Antibody Fv design against a Vibrio DUF4174 domain-containing protein

Target sequence: MKKILATLAMFATCSVNALTLSDYVPTDSALAQAIHLTSERLSRTMSLDLPDKDILIIDTSKTAEHDYEVNELKQYDSLLLVGGTEHVQKAMITLFGFSVSGDALIVDNIKGPEQIKVKRYAPDTEVPVQEKAIGLLKMLKSESK

Starting Fv: VH: QVQLQESGPGLVKPSETLSLTCTVSGFSVSDNHWHWVRQAPGKGLEWLGVIARRGLVAYNTPFTSRLTISVDTSKNQFSLKLSSVTAADTAVYYCARGVSTYLLHWGQGTLVTVSS VL: EIVLTQSPDFQSVTPKEKVTITCRASQSVGNFLHWYQQKPDQSPKLLIKHATTLESGIPSRFSGSGSGTDFTLTINSLEAEDAATYYCQQGDNDQMTFGQGTKLEIK

Backbone model:
Amino acid sequence: MKKILATLAMFATCSVNALTLSDYVPTDSALAQAIHLTSERLSRTMSLDLPDKDILIIDTSKTAEHDYEVNELKQYDSLLLVGGTEHVQKAMITLFGFSVSGDALIVDNIKGPEQIKVKRYAPDTEVPVQEKAIGLLKMLKSESK
Amino acid sequence: QVQLQESGPGLVKPSETLSLTCTVSGFSVSDNHWHWVRQAPGKGLEWLGVIARRGLVAYNTPFTSRLTISVDTSKNQFSLKLSSVTAADTAVYYCARGVSTYLLHWGQGTLVTVSS
Amino acid sequence: EIVLTQSPDFQSVTPKEKVTITCRASQSVGNFLHWYQQKPDQSPKLLIKHATTLESGIPSRFSGSGSGTDFTLTINSLEAEDAATYYCQQGDNDQMTFGQGTKLEIK
């Protein structure tokens, strides 16, 4: 019994694929849930080489101006903003003083010293949430030029 | 009420670092977006960068290798450093308070001349 | 980078006439387009925010219109004090930009 549990713990430890997803606030977002589930599945099956990054998911429909703590945000490599186009746009204005809209946004280089890079996810047509999750995970891997 | 005042040397030698400070009264520097904008003599306005609320920064792309914007919350100030200056950096430098995506309150501006 | 192109670069106008200044963006900026007045040796002053909203304390002879890529600043019944350079500015991406400016002189 104890040796089997230690083997399972070692196996779970060995599944360090470098992508870590955290939620900034409690969320019931279907997209956030799909991102978590898809990331876990891809990591377990090794179907996609996920990036070595700490990602903070922000459901912008659940945050207000006073909820943002910069020291917490800067602990991550990137922010992933979800929660609907209008909420995402308002969050960008609050955080950075400029407008960017999309179904979801990725903000890279939040730690600095490099300038932030904003990647916009805005498909032309409505797509299933699982497809959005895969698209966003692929965008986290892609290089900003 | 709300006042922004630029301060710093009016003359800087080529290749040296231009350093300016904006002293803010009426608002906390921590809770707003603060911009630097410059205007070369006889030219238009050129945005340099912003230090957004809680210290996040964005710079105008041509300046990213030379520009640093920082905040000193104890003095309620934010600052500009522009390294490796040339005559092309001679301008009036403005600090400004950002609201939404526009610049509502402006300092009076300070002329910085880059000359031997 | 979003380029803002103003027209005209310069205009000499008679008091009490209507003045129209345009700003064209190289891509849509929604309504995140703002107008400033700068008098000689002064800081810029916000006139119009979000394309159409007059800033507090600005005379009602100033108005703004447009959205997306095409914007207009209008001065109805121009006054001598309106002699200045006017700038549009966009805030619809992480690179804030200004138009090149429009200088108005009074005849």
């Amino acid at each position: 019994m104890k040796k089997i549990l230690a083997t399972l713990a070692m196996f779970a430890t060995c599944s360090v694929n470098a992508l870590t997803l955290s939620d900034y606030v409690p969320t019931d977002s279907a997209l956030a849930q799909a991102i978590h589930l898809t990331s876990e599945r891809l990591s377990r099956t090794m179907s996609l080489d996920l990036p070595d990054k700490d990602i903070l998911i922000i459901d912008t429909s659940k945050t207000a101006e006073h909820d943002y703590e910069v020291n917490e945000l800067k602990q991550y490599d990137s922010l992933l903003l979800v929660g609907g186009t209008e909420h995402v746009q308002k969050a960008m204005i609050t955080l950075f003083g400029f407008s960017v809209s999309g179904d979801a946004l990725i903000v890279d280089n939040i730690k600095g010293p490099e300038q932030i890079k904003v990647k916009r996810y805005a498909p032309d047509t409505e797509v299933p949430v699982q497809e959005k999750a895969i698209g966003l995970l692929k965008m986290l891997k892609s290089e900003s030029k | 009420q709300v006042q922004l005042q630029e301060s710093g040397p009016g003359l800087v030698k080529p290749s040296e670092t231009l350093s300016l400070t904006c002293t803010v009264s009426g608002f906390s520097v921590s809770d707003n977006h603060w911009h630097w904008v410059r205007q070369a003599p006889g030219k238009g306005l050129e945005w340099l960068g912003v230090i957004a609320r809680r210290g996040l920064v964005a710079y105008n792309t041509p300046f990213t290798s030379r520009l640093t914007i920082s905040v000193d919350t104890s003095k309620n100030q934010f600052s500009l450093k522009l390294s490796s200056v040339t005559a092309a950096d001679t301008a009036v430098y403005y600090c400004a308070r950002g609201v939404s995506t526009y610049l509502l309150h402006w300092g009076q501006g300070t002329l910085v001349t880059v000359s031997s | 980078e979003i380029v803002l192109t103003q027209s005209p670069d310069f205009q000499s106008v008679t008091p009490k006439e209507k003045v129209t200044i345009t700003c064209r963006a190289s891509q849509s900026v929604g309504n995140f387009l703002h107008w400033y007045q700068q008098k000689p040796d002064q800081s810029p002053k916000l006139l119009i925010k979000h394309a159409t909203t007059l800033e507090s304390g600005i005379p009602s002879r100033f108005s703004g219109s447009g959205s997306g890529t095409d914007f207009t600043l209008t001065i109805n019944s121009l006054e001598a004090e309106d002699a200045a350079t006017y700038y549009c500015q966009q805030g619809d991406n992480d690179q804030m930009t200004f138009g090149q400016g429009t200088k108005l002189e009074i005849k």

The target is a DUF4174 domain-containing protein from Vibrio, possibly a single domain of it. The site centers on the end of a helix, Ile93 to Phe96, and the loop that follows, Gly97 to Val100, with Val70, Lys74, Ile110 and Gln115 extending the surface. In the starting complex, CDR-H2 covers Phe96, while CDR-H3 and the VL loops meet Ile93, Phe98 and Ser99.

Numbering is sequential along each chain. Binder residues are marked VH or VL, and unmarked residues belong to the target. The baseline is the best design so far. All structures here are modeled, so every effect on binding is a prediction and not a measurement.

Candidate 1. Per the model, VH G55Y with VL D92P and N93V probably impairs recognition of the target severely. In the baseline, VL Asp92 hydrogen-bonds to Ser99, while the other replaced residues only graze the target. The candidate has no reliable pose, so its contacts cannot explain the loss. Removing a glycine or introducing a proline may distort a loop, but no single replacement can be blamed. The starting design remains the baseline.

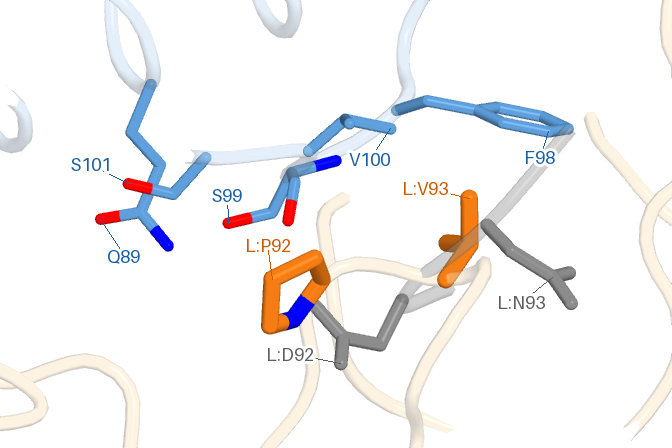
VL D92P and N93V near Phe98, Ser99 and Val100, with old side chains in gray, new ones in orange and target residues in blue. Here and below, any dashes link polar atoms that lie close in one sampled model; the description keeps to bonds found in a majority of the models.

Candidate 2. VL D94T is worth a look, because it improves predicted binding. The aspartate in CDR-L3 rests against Phe98. Threonine keeps that contact and also reaches Val118, while VH Ala58 gains contact with Phe98. A neutral side chain plausibly suits these hydrophobic neighbors better than a carboxylate, which is costly to shield from water. This candidate becomes the baseline.

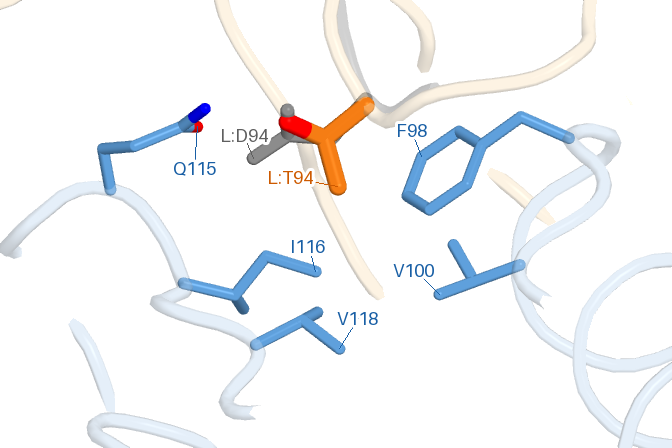
VL D94T with target Phe98, Val100 and Val118.

Candidate 3. The VL M96R variant's modeled grip on the target is far looser than before. The CDR-L3 methionine has no persistent target contact, whereas arginine lies against Phe98 and hydrogen-bonds to the backbone of Phe96 and Gly97. In exchange, VH Ala58 loses Phe98, VL Thr94 loses Val118, and VL Asn93 loses a backbone bond to Ser99. The new bonds probably cannot repay the cost of fitting a large, charged group here. The baseline stands.

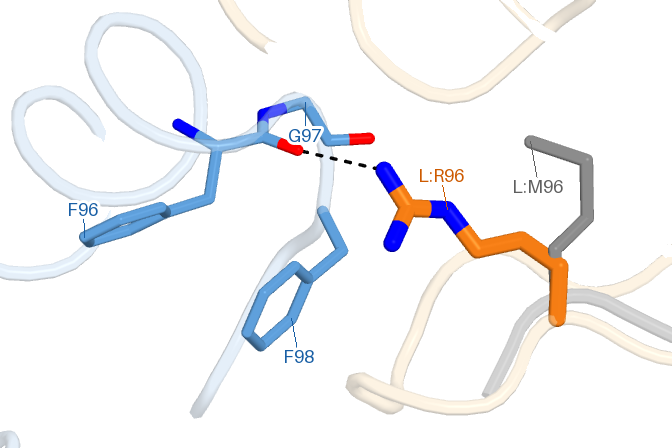
VL M96R beside target Phe96, Gly97 and Phe98.

Candidate 4. Carrying VH Y59H, the modeled complex appears about as stable as the baseline. This CDR-H2 position hydrogen-bonds to Gln115 through its backbone with either residue, which may be why the choice of ring matters little. The baseline keeps tyrosine.

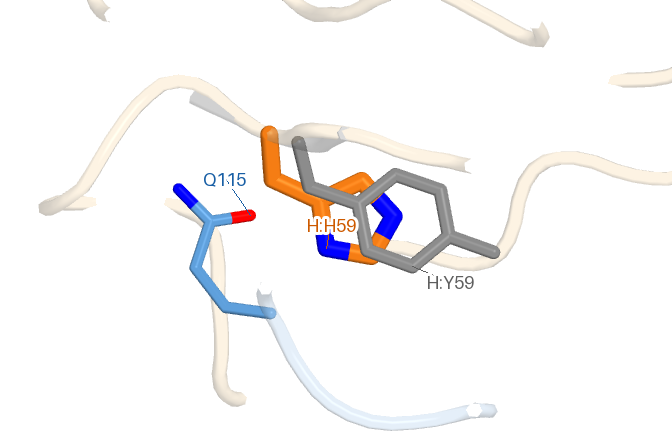
VH Y59H beside target Gln115.

Candidate 5. Per the model, VL D92H probably leaves recognition of the target intact. Histidine preserves the hydrogen bond to Ser99 and adds backbone pairing with Ser99 and Val100. However, VL Asn93 gives up its own backbone bond to Ser99, and VH Ala58 leaves Phe98. The gains and losses seem to cancel, and the replacement is not kept.

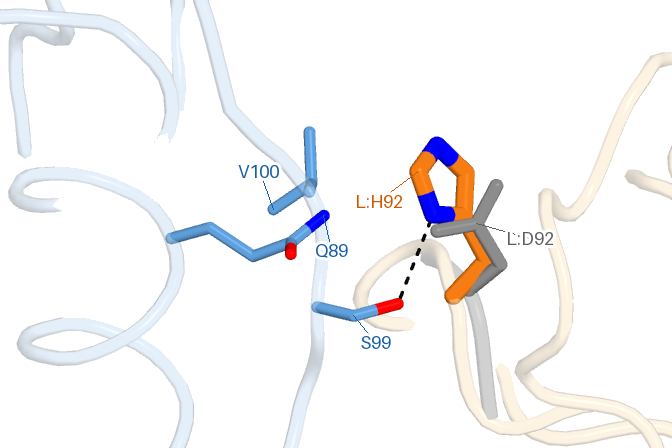
VL D92H with target Gln89, Ser99 and Val100.

Candidate 6. The combination of VH H33F, VH S100D and VL T94S improves predicted binding. In CDR-H1, VH Phe33 gives up histidine's hydrogen bonds to the backbone of Ile93 and Thr94, but covers Leu95 as well as Phe96 and Gly97. In CDR-H3, VH Asp100 settles against Ile93, which serine only brushed. VL Ser94 holds Phe98 but releases Val118. Nearby, VH Arg53 trades its salt bridge with Glu65 for contact with Val70 and a hydrogen bond to the Thr94 backbone. Better nonpolar coverage of the helix end may explain the gain, though the credit cannot be divided. All three replacements enter the baseline.

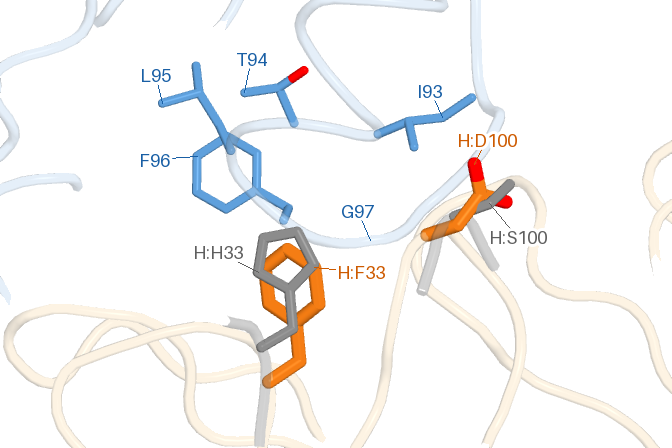
VH H33F and S100D along target Ile93 to Gly97.

Candidate 7. The VL G91L variant's predicted grip is far looser than before. The CDR-L3 glycine hydrogen-bonds to Ser99 through its backbone. Leucine retains backbone pairing and touches Phe98, but VH Trp47, VH Val50 and VH Ala58 all lose that ring. The added side chain likely crowds Phe98 out of its seat against VH. Glycine stays.

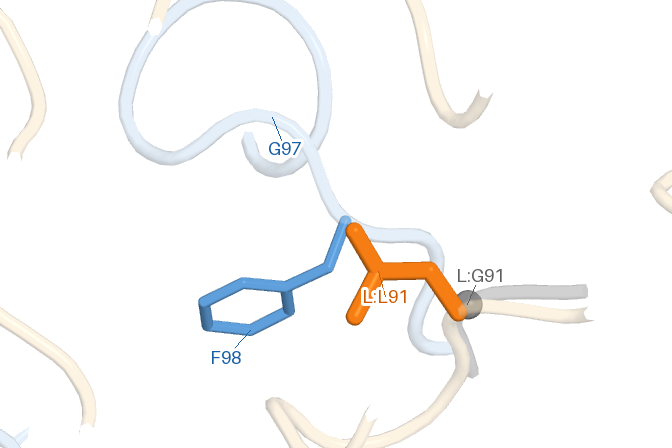
VL G91L beside target Gly97 and Phe98.

Candidate 8. Carrying VH T101M, the modeled complex appears far less stable than the baseline. Threonine in CDR-H3 fits against Ile93, Phe98 and Ser99. A longer methionine may not fit that space, but the model finds no dependable pose in which to check this. The baseline is unchanged.

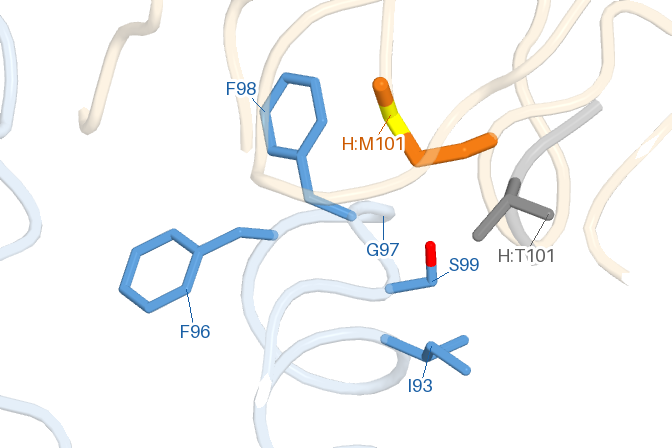
VH T101M laid onto the earlier design's pose, near target Ile93, Phe98 and Ser99.

Candidate 9. Per the model, VH F33M and A58M with VL D92S probably impair recognition. VH Met33 keeps Phe96 and Gly97 but misses Leu95, and VL Ser92 loses the aspartate's packing and hydrogen bond with Val100. VH Met58 reaches Ile116 in addition to Phe98, while VL Ser94 slips off Phe98. The extra reach apparently fails to offset the losses, although the effects are not separable. None of the replacements is kept.

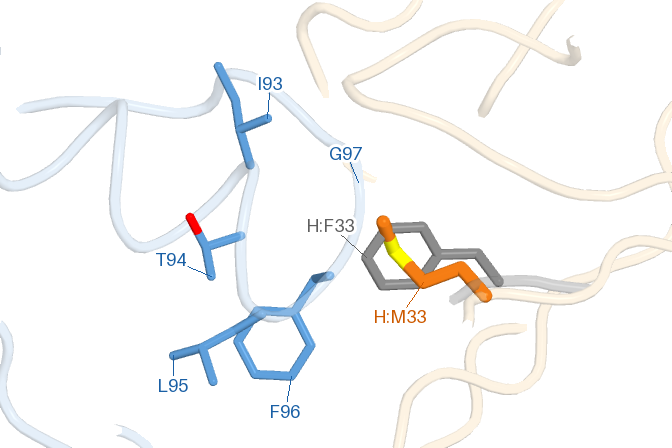
VH F33M with target Leu95, Phe96 and Gly97.

Candidate 10. The set of VH V50W, VH L56Y and VL G91H is worth a look, because it greatly impairs predicted binding. In CDR-H2, VH Trp50 adds Phe96 to valine's contact with Phe98, and VH Tyr56 meets the same residues as leucine. VL His91 gains Phe98 and a hydrogen bond to the Gly97 backbone. Yet VH Trp47 and VH Ala58 lose Phe98, and VH Thr101 loses Ser99. This resembles the apparent crowding in candidate 7, though any of the enlarged side chains could contribute. The baseline stands.

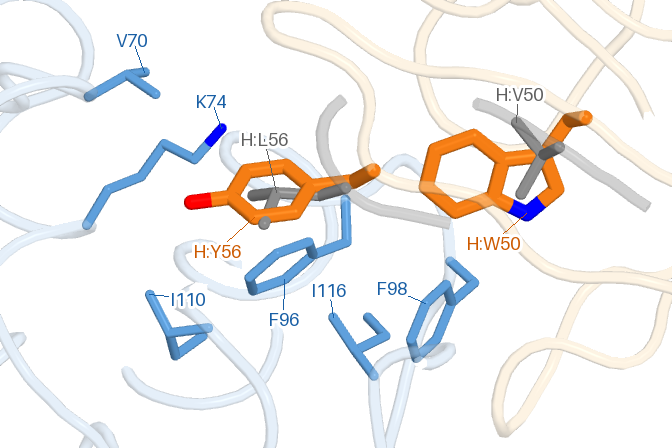
VH L56Y and V50W with target Lys74, Phe96, Phe98 and Ile110.

Candidate 11. With VH D100Y and VL F32R and G91I, the computed grip is far looser than before. In the baseline, VH Asp100 touches Ile93, VL Phe32 in CDR-L1 covers Gln89, Ile93 and Ser99, and VL Gly91 bonds to Ser99. No trustworthy pose emerges, so the new contacts are unknown. Bulk at VL position 91 is again a suspect, but it is not isolated here. The set is dropped.

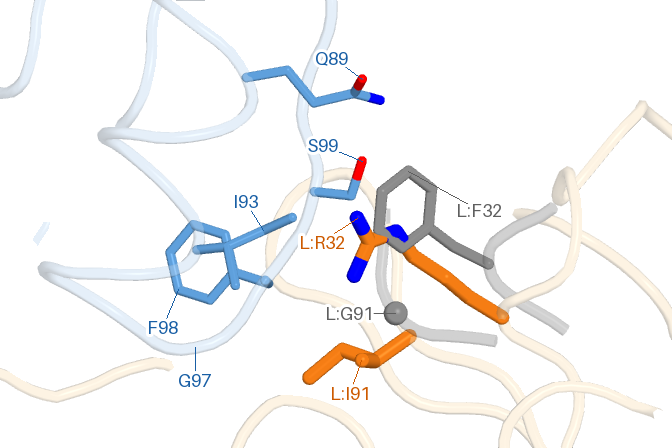
VL F32R and G91I near target Gln89, Ile93, Phe98 and Ser99.

Candidate 12. Carrying VH F33I, R54M and T101A, the modeled complex appears far less stable than the baseline. VH Ile33 loses Leu95, VH Ala101 retains only glancing contact with the target, and neighboring VH Asp100 comes off Ile93. VH Met54 keeps Val70 and exchanges Asn71 for packing against Leu73 and Lys74. Thinner packing at the center of the site plausibly outweighs anything gained at its edge. The baseline is unchanged.

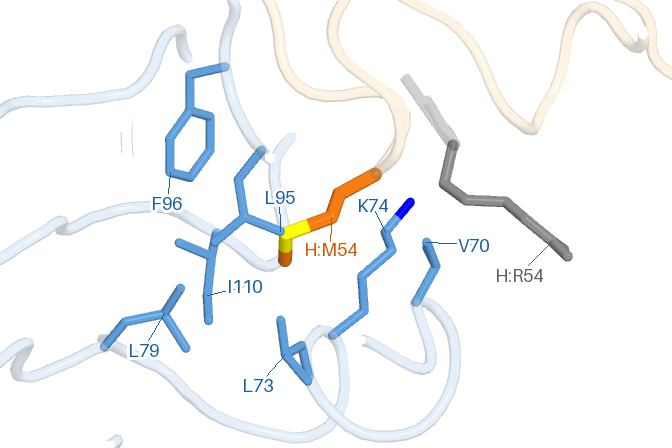
VH R54M with target Val70, Leu73 and Lys74.

Candidate 13. Per the model, VH R54G probably enhances recognition of the target. The CDR-H2 arginine leans on Val70 and Asn71, and its backbone hydrogen-bonds to Lys74. Glycine keeps only the backbone bond, so the contacts do not explain the gain. Removing a positive charge near Lys74, or freeing the loop backbone, might help. This candidate becomes the baseline.

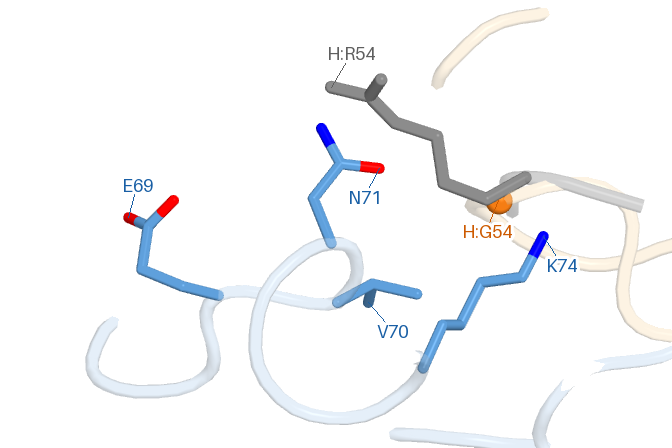
VH R54G near target Val70, Asn71 and Lys74.

Candidate 14. VH F33Y is worth a look, because it impairs predicted binding. Tyrosine forms hydrogen bonds to the backbone of Ile93 and Thr94, as the original histidine does. It still covers Phe96 and Gly97, but touches Thr94 in place of Leu95. Those bonds may not compensate for burying a hydroxyl and shifting the packing. Phenylalanine stays.

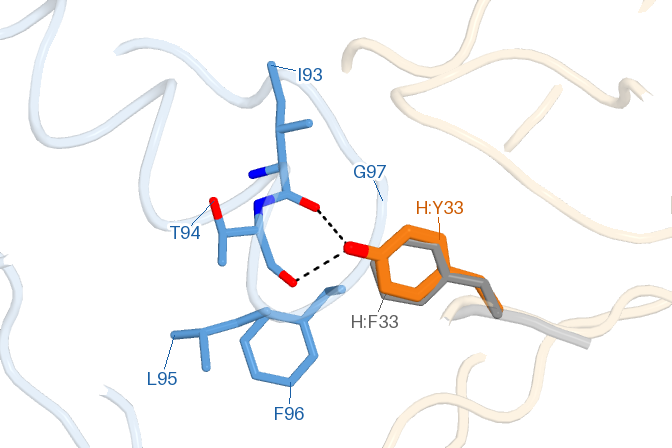
VH F33Y along target Ile93 to Gly97.

Candidate 15. The VH F33D variant's predicted grip is far looser than before. Aspartate scarcely reaches Leu95, Phe96 and Gly97, which the ring covers, and VH Arg53 loses Val70. A short, charged side chain probably leaves this surface underpacked while being poorly solvated itself. The replacement is dropped.

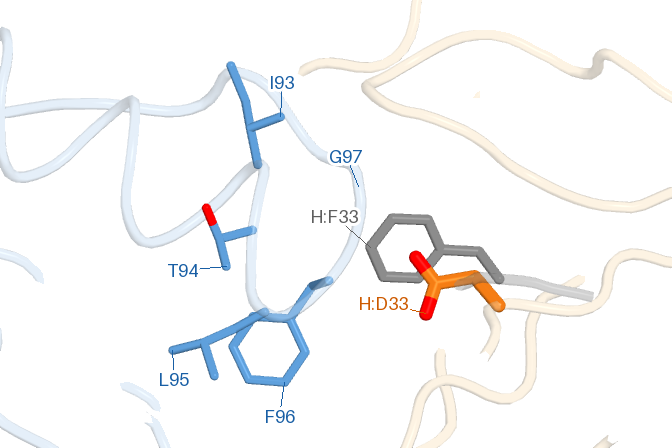
VH F33D with target Leu95, Phe96 and Gly97.

Candidate 16. Carrying VH V57N and A58N with VL D92H, the modeled complex appears less stable than the baseline. In CDR-H2, VH Asn57 keeps the backbone bond to Ile116 but loses valine's contact with Gln115. VH Asn58 hardly meets Phe98, which also parts from VH Trp47 and VH Val50. VL His92 hydrogen-bonds to Ser99 and Val100 but no longer packs against the latter. Since VL D92H is neutral on an earlier baseline, the polar asparagines are the likelier cause. The baseline stands.

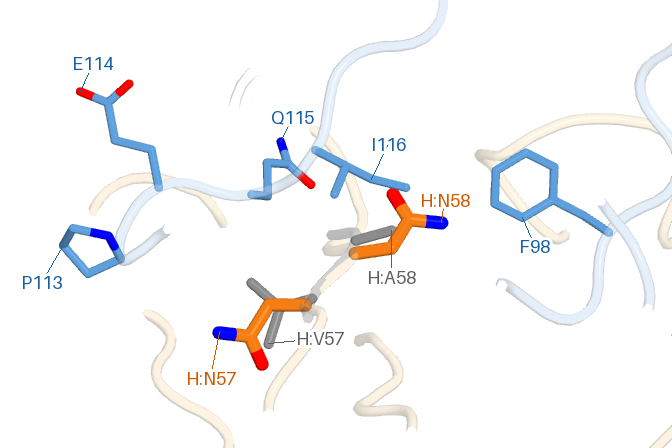
VH V57N and A58N near target Phe98, Gln115 and Ile116.

Candidate 17. Per the model, VH T101Q probably impairs recognition. Glutamine keeps Phe98 but loses threonine's contacts with Ile93 and Ser99, while VH Trp47 and VH Val50 lose Phe98. Together with the methionine result, this suggests that a long side chain fits poorly here, whether polar or not. Threonine stays.

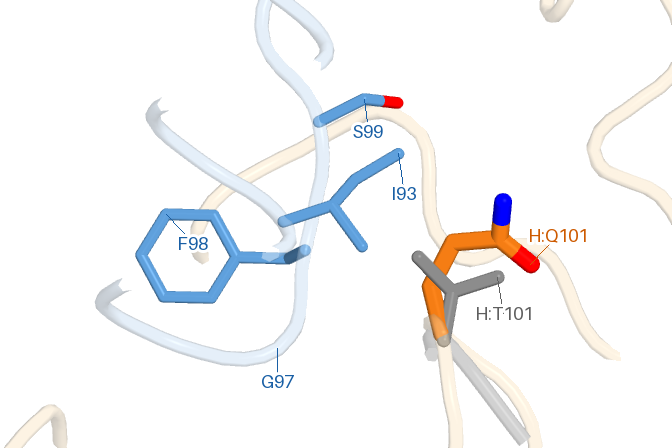
VH T101Q with target Ile93, Phe98 and Ser99.

The best design overall is candidate 13, which differs from the start by VH H33F, R54G and S100D and VL D94S. Its predicted binding is far better than that of the starting Fv, and its interface is modeled with confidence.

Final Fv: VH: QVQLQESGPGLVKPSETLSLTCTVSGFSVSDNFWHWVRQAPGKGLEWLGVIARGGLVAYNTPFTSRLTISVDTSKNQFSLKLSSVTAADTAVYYCARGVDTYLLHWGQGTLVTVSS VL: EIVLTQSPDFQSVTPKEKVTITCRASQSVGNFLHWYQQKPDQSPKLLIKHATTLESGIPSRFSGSGSGTDFTLTINSLEAEDAATYYCQQGDNSQMTFGQGTKLEIK

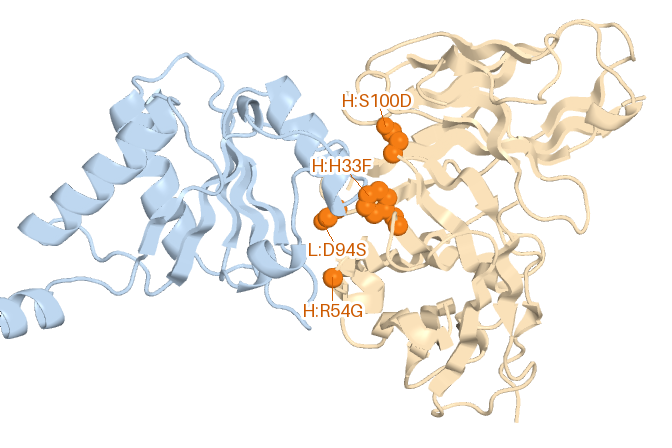
The whole final complex, with the target in pale blue, the binder in pale orange and side chains that differ from the start as orange spheres.

The predictions favor a binder that covers Ile93 to Ser99 closely while leaving room for Phe98. At VH position 33, they prefer a nonpolar aromatic ring over Leu95, Phe96 and Gly97, with phenylalanine beating both tyrosine and aspartate. At VH position 101, they prefer compact threonine to longer side chains. Phe98 is best seated against VH Trp47, VH Val50 and VH Ala58, with glycine at VL position 91 and a small, neutral residue at VL position 94.

Around this core, the favored design places VH Leu56 against Lys74, Phe96 and Ile110, and both VL Phe32 and VH Asp100 against Ile93, although none of these is tested alone. Backbone hydrogen bonds tie VH Gly54 to Lys74, VH Val57 to Ile116, VH Tyr59 to Gln115 and VL Gly91 to Ser99. VH position 54 needs no side chain, and VH position 59 and VL position 92 each tolerate histidine as a single replacement.

The predictions disfavor added bulk around Phe98, arginine at VL position 96 and aspartate at VH position 33. They also disfavor new hydrogen bonds that come at the cost of the existing hydrophobic fit.